The target is dynein axonemal light chain 1, a leucine-rich repeat protein of the motors that drive cilia. The site spans a face of strands and adjoining loops, where a cluster of serines lies among aromatic and positively charged side chains.

Target sequence: MAKATTIKEALVKWEEKTGEKANDATAVKLYGQIPPIEKMDASLSNLVNCERLSLSTNCIEKIANLNGLKNLKILSLGRNNIKNLNGLEAVGDTLEELWISYNLIEKLKGIHVMKKLKVLYMSNNLVKEWGEFLKLADLPSLVDLVFVGNPLEEKYSADGNWIEEATKRLPKLKKLDGNPVIKQEEETEGES

Starting minibinder, 63 residues: MELIFNRLGIKVFKISDEEFLVIDSSGEIYYIDKSKEPSDEIQDLILDYLANFLPDKVFELLR

A model of the two together, with the target as the first chain:
Amino acid sequence: MAKATTIKEALVKWEEKTGEKANDATAVKLYGQIPPIEKMDASLSNLVNCERLSLSTNCIEKIANLNGLKNLKILSLGRNNIKNLNGLEAVGDTLEELWISYNLIEKLKGIHVMKKLKVLYMSNNLVKEWGEFLKLADLPSLVDLVFVGNPLEEKYSADGNWIEEATKRLPKLKKLDGNPVIKQEEETEGES
Amino acid sequence: MELIFNRLGIKVFKISDEEFLVIDSSGEIYYIDKSKEPSDEIQDLILDYLANFLPDKVFELLR
Repeated sequence: MAKATTIKEALVKWEEKTGEKANDATAVKLYGQIPPIEKMDASLSNLVNCERLSLSTNCIEKIANLNGLKNLKILSLGRNNIKNLNGLEAVGDTLEELWISYNLIEKLKGIHVMKKLKVLYMSNNLVKEWGEFLKLADLPSLVDLVFVGNPLEEKYSADGNWIEEATKRLPKLKKLDGNPVIKQEEETEGES
Repeated sequence: MELIFNRLGIKVFKISDEEFLVIDSSGEIYYIDKSKEPSDEIQDLILDYLANFLPDKVFELLR
């Protein structure tokens, strides 16, 4: 029977393919393993120089073992089975981009620790309430958001209101769902 | 060449069964050739990026 690829096994294959030692690498790509990775095991904690880690297109359910990744700037977790953000606090001081689209996230508890987060791709998750969305307003650096395919977005897009309602709540955004956020603030006096 | 995806600021064109052109939201253009070695560093990075944007039907065509 096919057994999940472990992080340790994926790293061995990655080192053989690239000729680099994982512990020295600034970018480690473990996406699309066959069979898929199911657990973020302790082998990840040894990636002390890693600035970019990809685990996309696997079957991961829980974020874990990021404590050693003290330089991590970009974390790619798209197309997994992740239900919440527990575990991300380990990299909250450094992370600038989180790519976590196509997961099962309903609640954004813990997102506030990501003080340097500039880019959040979280399309096709399960966020359905403005109260959860508003937690993103606590992120001082967030300027690029992809949120299409969440129940909240789908509800307000059906009425044509999504862009207006989202940008009102996140006035610092410069890009939403791949499109520039356009501000109408150039003329202030001339309107009659 | 056929436009097969145009959302989220991303365009994907099918050139053939094995070749695709991708234009990202910044206007950068990428070429994907499935007949080439899958470990191509640039192609791997683009597929990792696209995993966050493309629906299953389109994503499976590229990988």

All structures and outcomes here are predictions from models, untested by experiment. Each trial alters the working design, the best so far.

## Trial 1: Positions 48 and 52

What do D48->Q and N52->Q do in the binder's first helix? D48 hydrogen-bonds to target S54, S56 and S76, while N52 rests against target W99, S101 and Y121.

Computed binding goes up, and this becomes the working design. Q48 keeps the S54 bond and lies against target Y31 and W99. Q52 retains its predecessor's contacts and takes over the bonds to S56 and S76, so its longer reach may explain the gain.

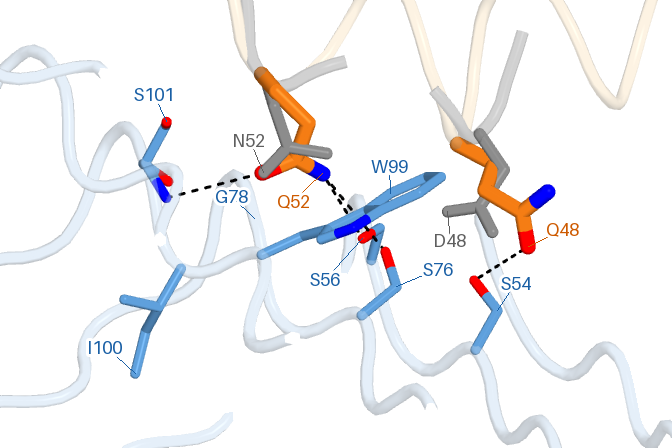
D48->Q and N52->Q near target S54, S56, S76 and W99, with old side chains gray, new ones orange and target residues blue. These views use one predicted model apiece and draw its polar contacts as dashes; some don't hold up in repeat predictions, and the text doesn't count them.

## Trial 2: Positions 48 and 55

How do Q48->Y and P55->Y fare? Q48 contacts target Y31, S54 and W99; the loop residue P55 only grazes target R79 and Y102.

The variant scores far below the working design and cannot be placed reliably on the target. Tyrosine may be too bulky at 48, though either substitution could be responsible.

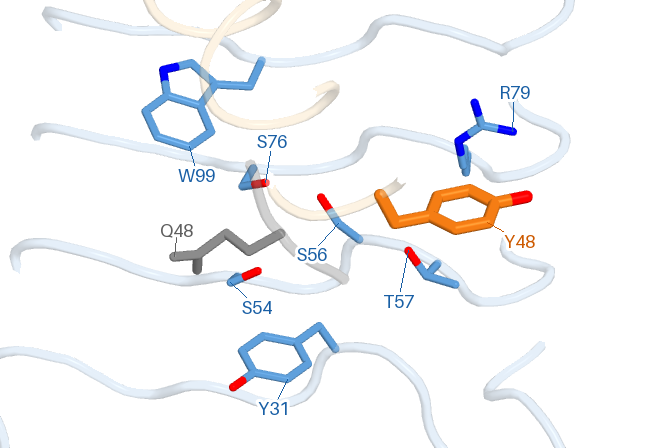
Q48->Y overlaid on the working design, near target Y31, S54 and W99.

## Trial 3: Positions 47 and 48

What follows from L47->Q and Q48->M? L47 leans on target Y31 and T57, and Q48 hydrogen-bonds to target S54.

This version is predicted to bind more weakly. Q47 keeps a backbone bond to T57 but no longer packs against it, while M48 preserves the packing without the hydrogen bond. Both losses plausibly contribute.

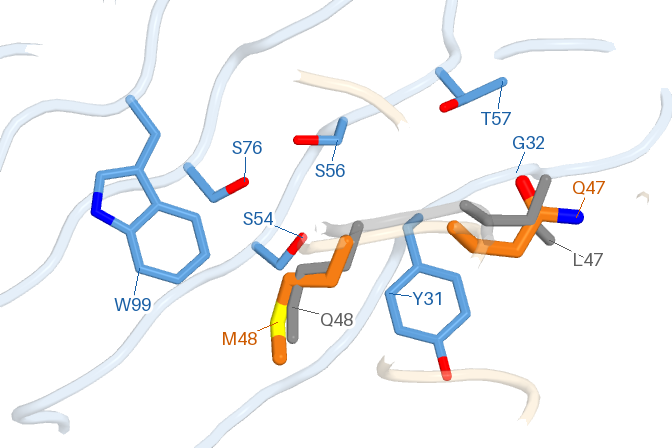
L47->Q and Q48->M beside target Y31, S54 and T57.

## Trial 4: Positions 8 and 54

What happens in the binder's loops with L8->Q and L54->R? L8 touches target V148 and D177, and the L54 backbone bonds to target R79 and Y102.

Computed binding drops sharply, leaving no dependable structure. Possibly glutamine suits V148 poorly, or R79 repels the new arginine.

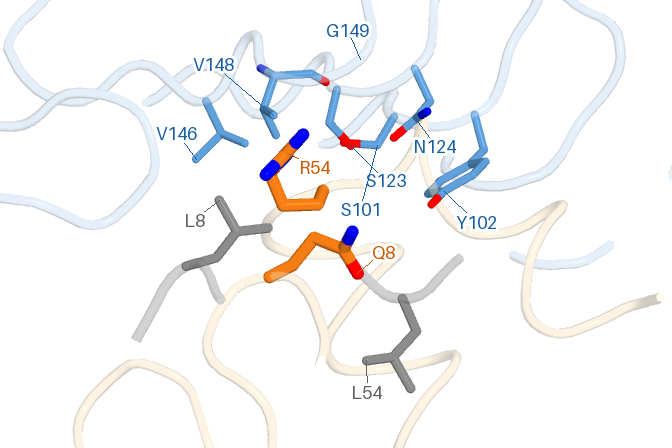
L8->Q and L54->R overlaid on the working design, near target Y102 and V148.

## Trial 5: Positions 48, 51 and 59

What is the effect of Q48->G, A51->E and F59->E? Q48 sits against target Y31, S54 and W99. A51 and F59 both touch target R79, and F59 also meets target T57.

The result is far inferior by the score, and its placement is uncertain. Glycine can destabilize a helix, and lost packing may outweigh any attraction between the glutamates and R79.

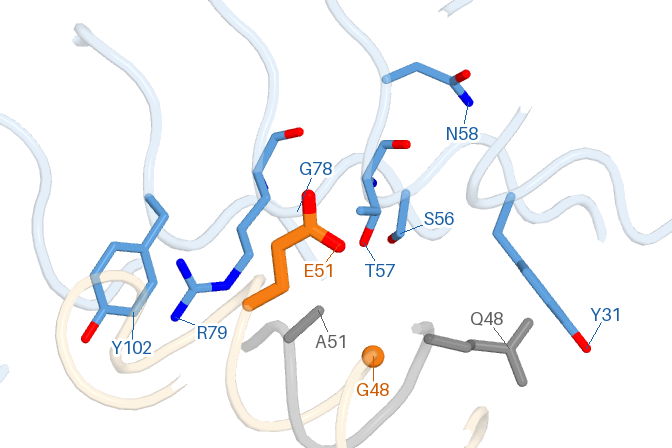
Q48->G and A51->E overlaid on the working design, near target Y31 and R79.

## Trial 6: Positions 48 and 53

How does the helix respond to Q48->V and F53->L? Q48 bonds to target S54, while F53 lies against target Y121 and V146.

Predicted binding is much weaker, with no trustworthy complex to inspect. Valine's side chain cannot hydrogen-bond and leucine lacks an aromatic face; either could matter.

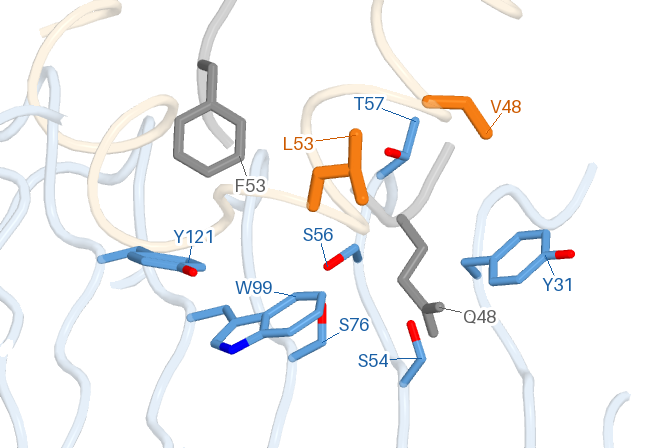
Q48->V and F53->L overlaid on the working design, near target S54, W99 and Y121.

## Trial 7: Positions 48 and 54

What about Q48->N with L54->R? Q48 reaches target Y31, S54 and W99, and L54 engages target R79 and Y102 through its backbone.

This pair scores far below the working design, and how it sits is unresolved. Both variants containing R54 fare badly, which casts suspicion on arginine without clearing the shorter amide.

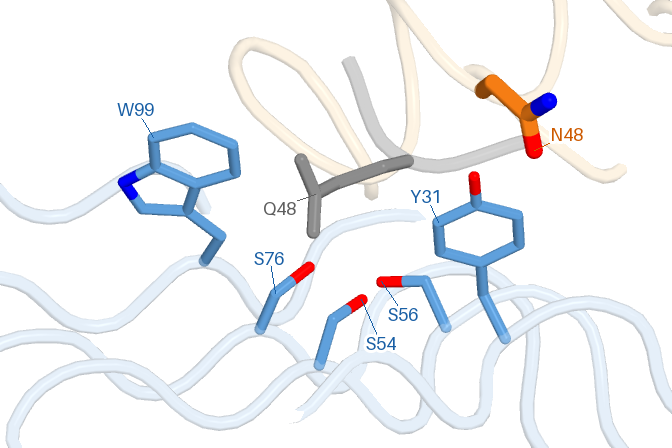
Q48->N overlaid on the working design, near target Y31, S54 and W99.

## Trial 8: Positions 47 and 54

Where do L47->H and L54->D lead? L47 covers target Y31 and T57, while L54 makes its backbone bonds to target R79 and Y102.

Computed binding falls steeply, and no reliable arrangement emerges. Either charge at 54 now accompanies a large loss, hinting that leucine helps shape this loop, although H47 may share the blame.

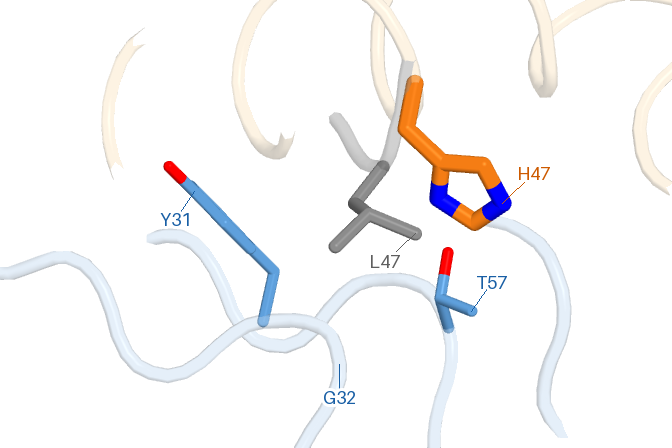
L47->H overlaid on the working design, near target Y31, G32 and T57.

## Trial 9: Positions 43, 47 and 48

What comes of Q43->K, L47->Y and Q48->D? All the old residues touch target Y31; L47 also meets target T57, and Q48 bonds to target S54.

The variant is predicted to bind more tightly and becomes the working design. D48 forms a salt bridge with target R52 and hydrogen-bonds to target S54, S56 and S76, now alongside binder Q52. Y47 keeps leucine's contacts, while K43 still touches Y31 but lies near the like-charged target K17. The aspartate's polar network seems the likeliest benefit, though no substitution is tested alone.

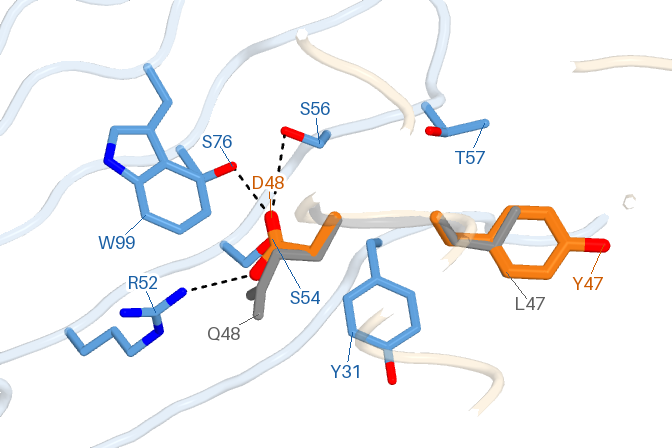
Q48->D and L47->Y among target Y31, R52, S54, S56 and S76.

## Trial 10: Positions 47, 48 and 53

How do Y47->L, D48->L and F53->W compare? Y47 contacts target Y31 and T57, D48 engages target R52 and the serines, and F53 meets target Y121 and V146.

By the score, this design is far inferior. L47 and W53 keep the same packing partners, but L48 loses the salt bridge and hydrogen bonds, probably the main cost. Binder Q52 also loses its hold on target S56 and Y121.

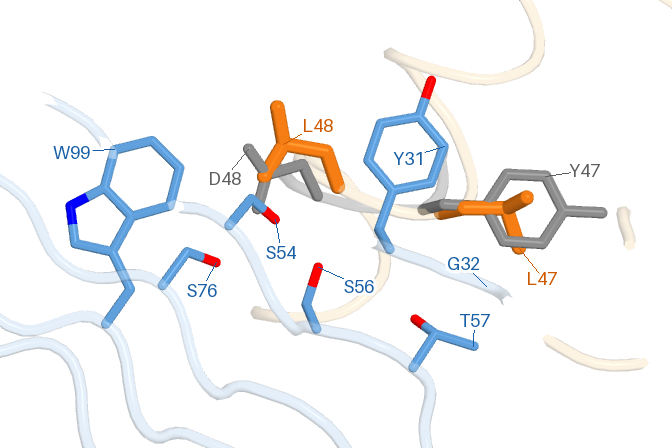
D48->L and Y47->L near target Y31, S54, T57 and W99.

## Trial 11: Positions 9, 44 and 63

What do G9->Q, D44->E and R63->E bring? D44 pairs with target K29 and bonds to target Y31. G9 and R63 merely brush target G178 and T57, respectively.

Computed binding is about the same, so the working design stays. Q9 bonds to target N179, and E63 makes no lasting contact. E44 adds a salt bridge to target R52 but gives up the Y31 hydrogen bonds. Gains and losses may cancel.

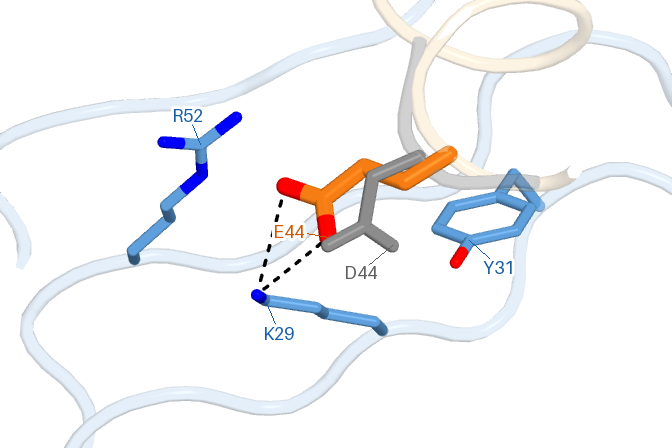
D44->E beside target K29, Y31 and R52.

## Trial 12: Positions 48 and 52

What results from D48->V and Q52->Y? Both old residues hydrogen-bond to target S56 and S76, and D48 also pairs with target R52.

The design is predicted to bind far more weakly, and its contacts cannot be assigned with confidence. Valine and a bulky ring probably disrupt the network around the serines.

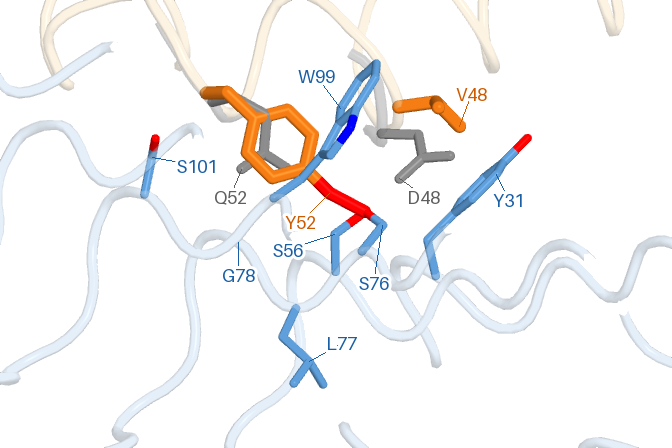
D48->V and Q52->Y near target S56, S76, W99 and S101.

## Trial 13: Positions 15 and 18

What happens with I15->L in a strand and E18->K in a loop? Neither old residue touches the target consistently.

The variant scores about level with the working design and is not kept. The new residues also stay off the interface, which likely explains the tie. Binder D48 loses its bond to target S56 at no evident cost.

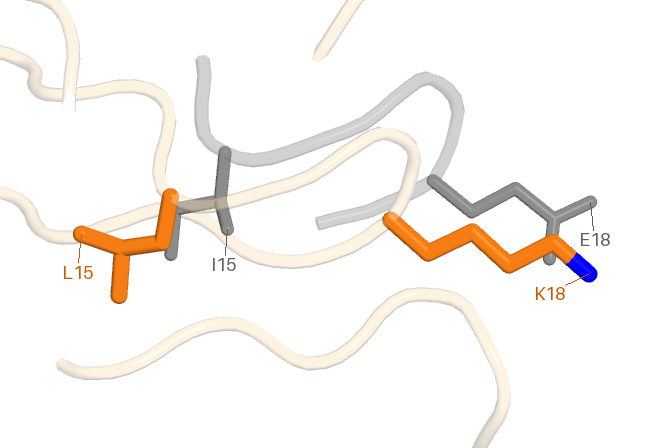
I15->L and E18->K, with no target residue close enough to draw.

## Trial 14: Positions 44, 53 and 59

How do D44->M, F53->M and F59->Y perform? D44 pairs with target K29, F53 rests on target Y121 and V146, and F59 on target T57 and R79.

Computed binding goes down. M44 forfeits the salt bridge and the side-chain bond to target Y31, and M53 no longer reaches V146. A new hydrogen bond from Y59 to T57 apparently fails to compensate.

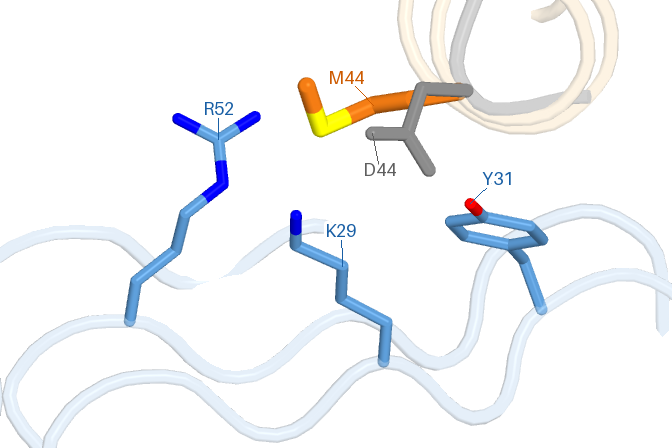
D44->M beside target K29, Y31 and R52.

## Trial 15: Positions 8, 44 and 48

What is the result of L8->K, D44->L and D48->I? L8 touches target V148 and D177, while the aspartates form salt bridges with target K29 and R52.

This combination scores far below the working design and yields no credible bound structure. Removing both acids facing a positive patch is a plausible cause, though K8 may contribute.

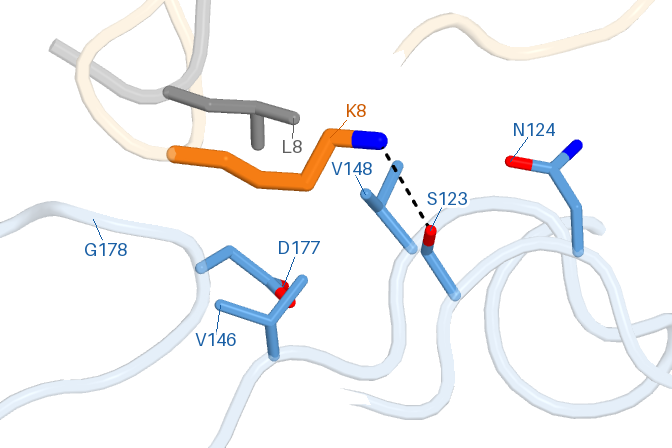
L8->K near target V146, V148 and D177.

## Trial 16: Positions 8 and 48

What changes with L8->V and D48->E? L8 lies against target V148 and D177, and D48 links target R52 with S54, S56 and S76.

The variant is predicted to bind more weakly. V8 loses V148, and E48 keeps the salt bridge but not the serine bonds, suggesting that side-chain length matters at one or both positions.

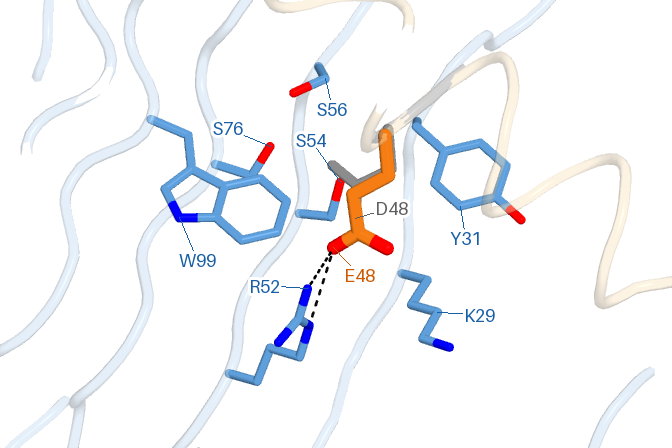
D48->E among target R52, S54, S56 and S76.

## What the target wants

The best design comes from trial 9 and scores far above the start. It carries Q43->K, L47->Y and N52->Q, with aspartate restored at 48.

Final sequence: MELIFNRLGIKVFKISDEEFLVIDSSGEIYYIDKSKEPSDEIKDLIYDYLAQFLPDKVFELLR

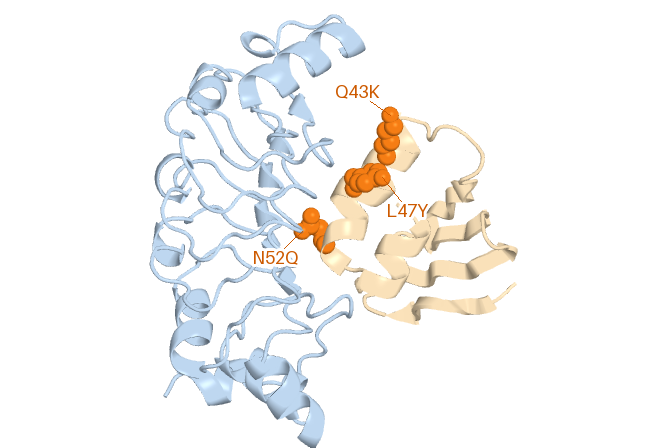
The final complex, with the target pale blue, the binder pale orange and side chains that differ from the start as orange spheres.

The predictions favor a binder helix with a polar center: a short acid at 48 for target R52 and the serines, and glutamine at 52 to reach target S56 and S76. At 44, either aspartate or glutamate can pair with target K29.

Around this center, they favor packing: tyrosine or leucine at 47 against target Y31, phenylalanines at 53 and 59 against target Y121 and R79, and leucine at 8 against target V148. Leucine at 54 may support the backbone bonds to target R79 and Y102.

Because the substitutions come in groups, these individual roles remain inferences. Still, the predictions argue against nonpolar replacements at 44 or 48, bulky rings at 48 or 52, and either charge at 54.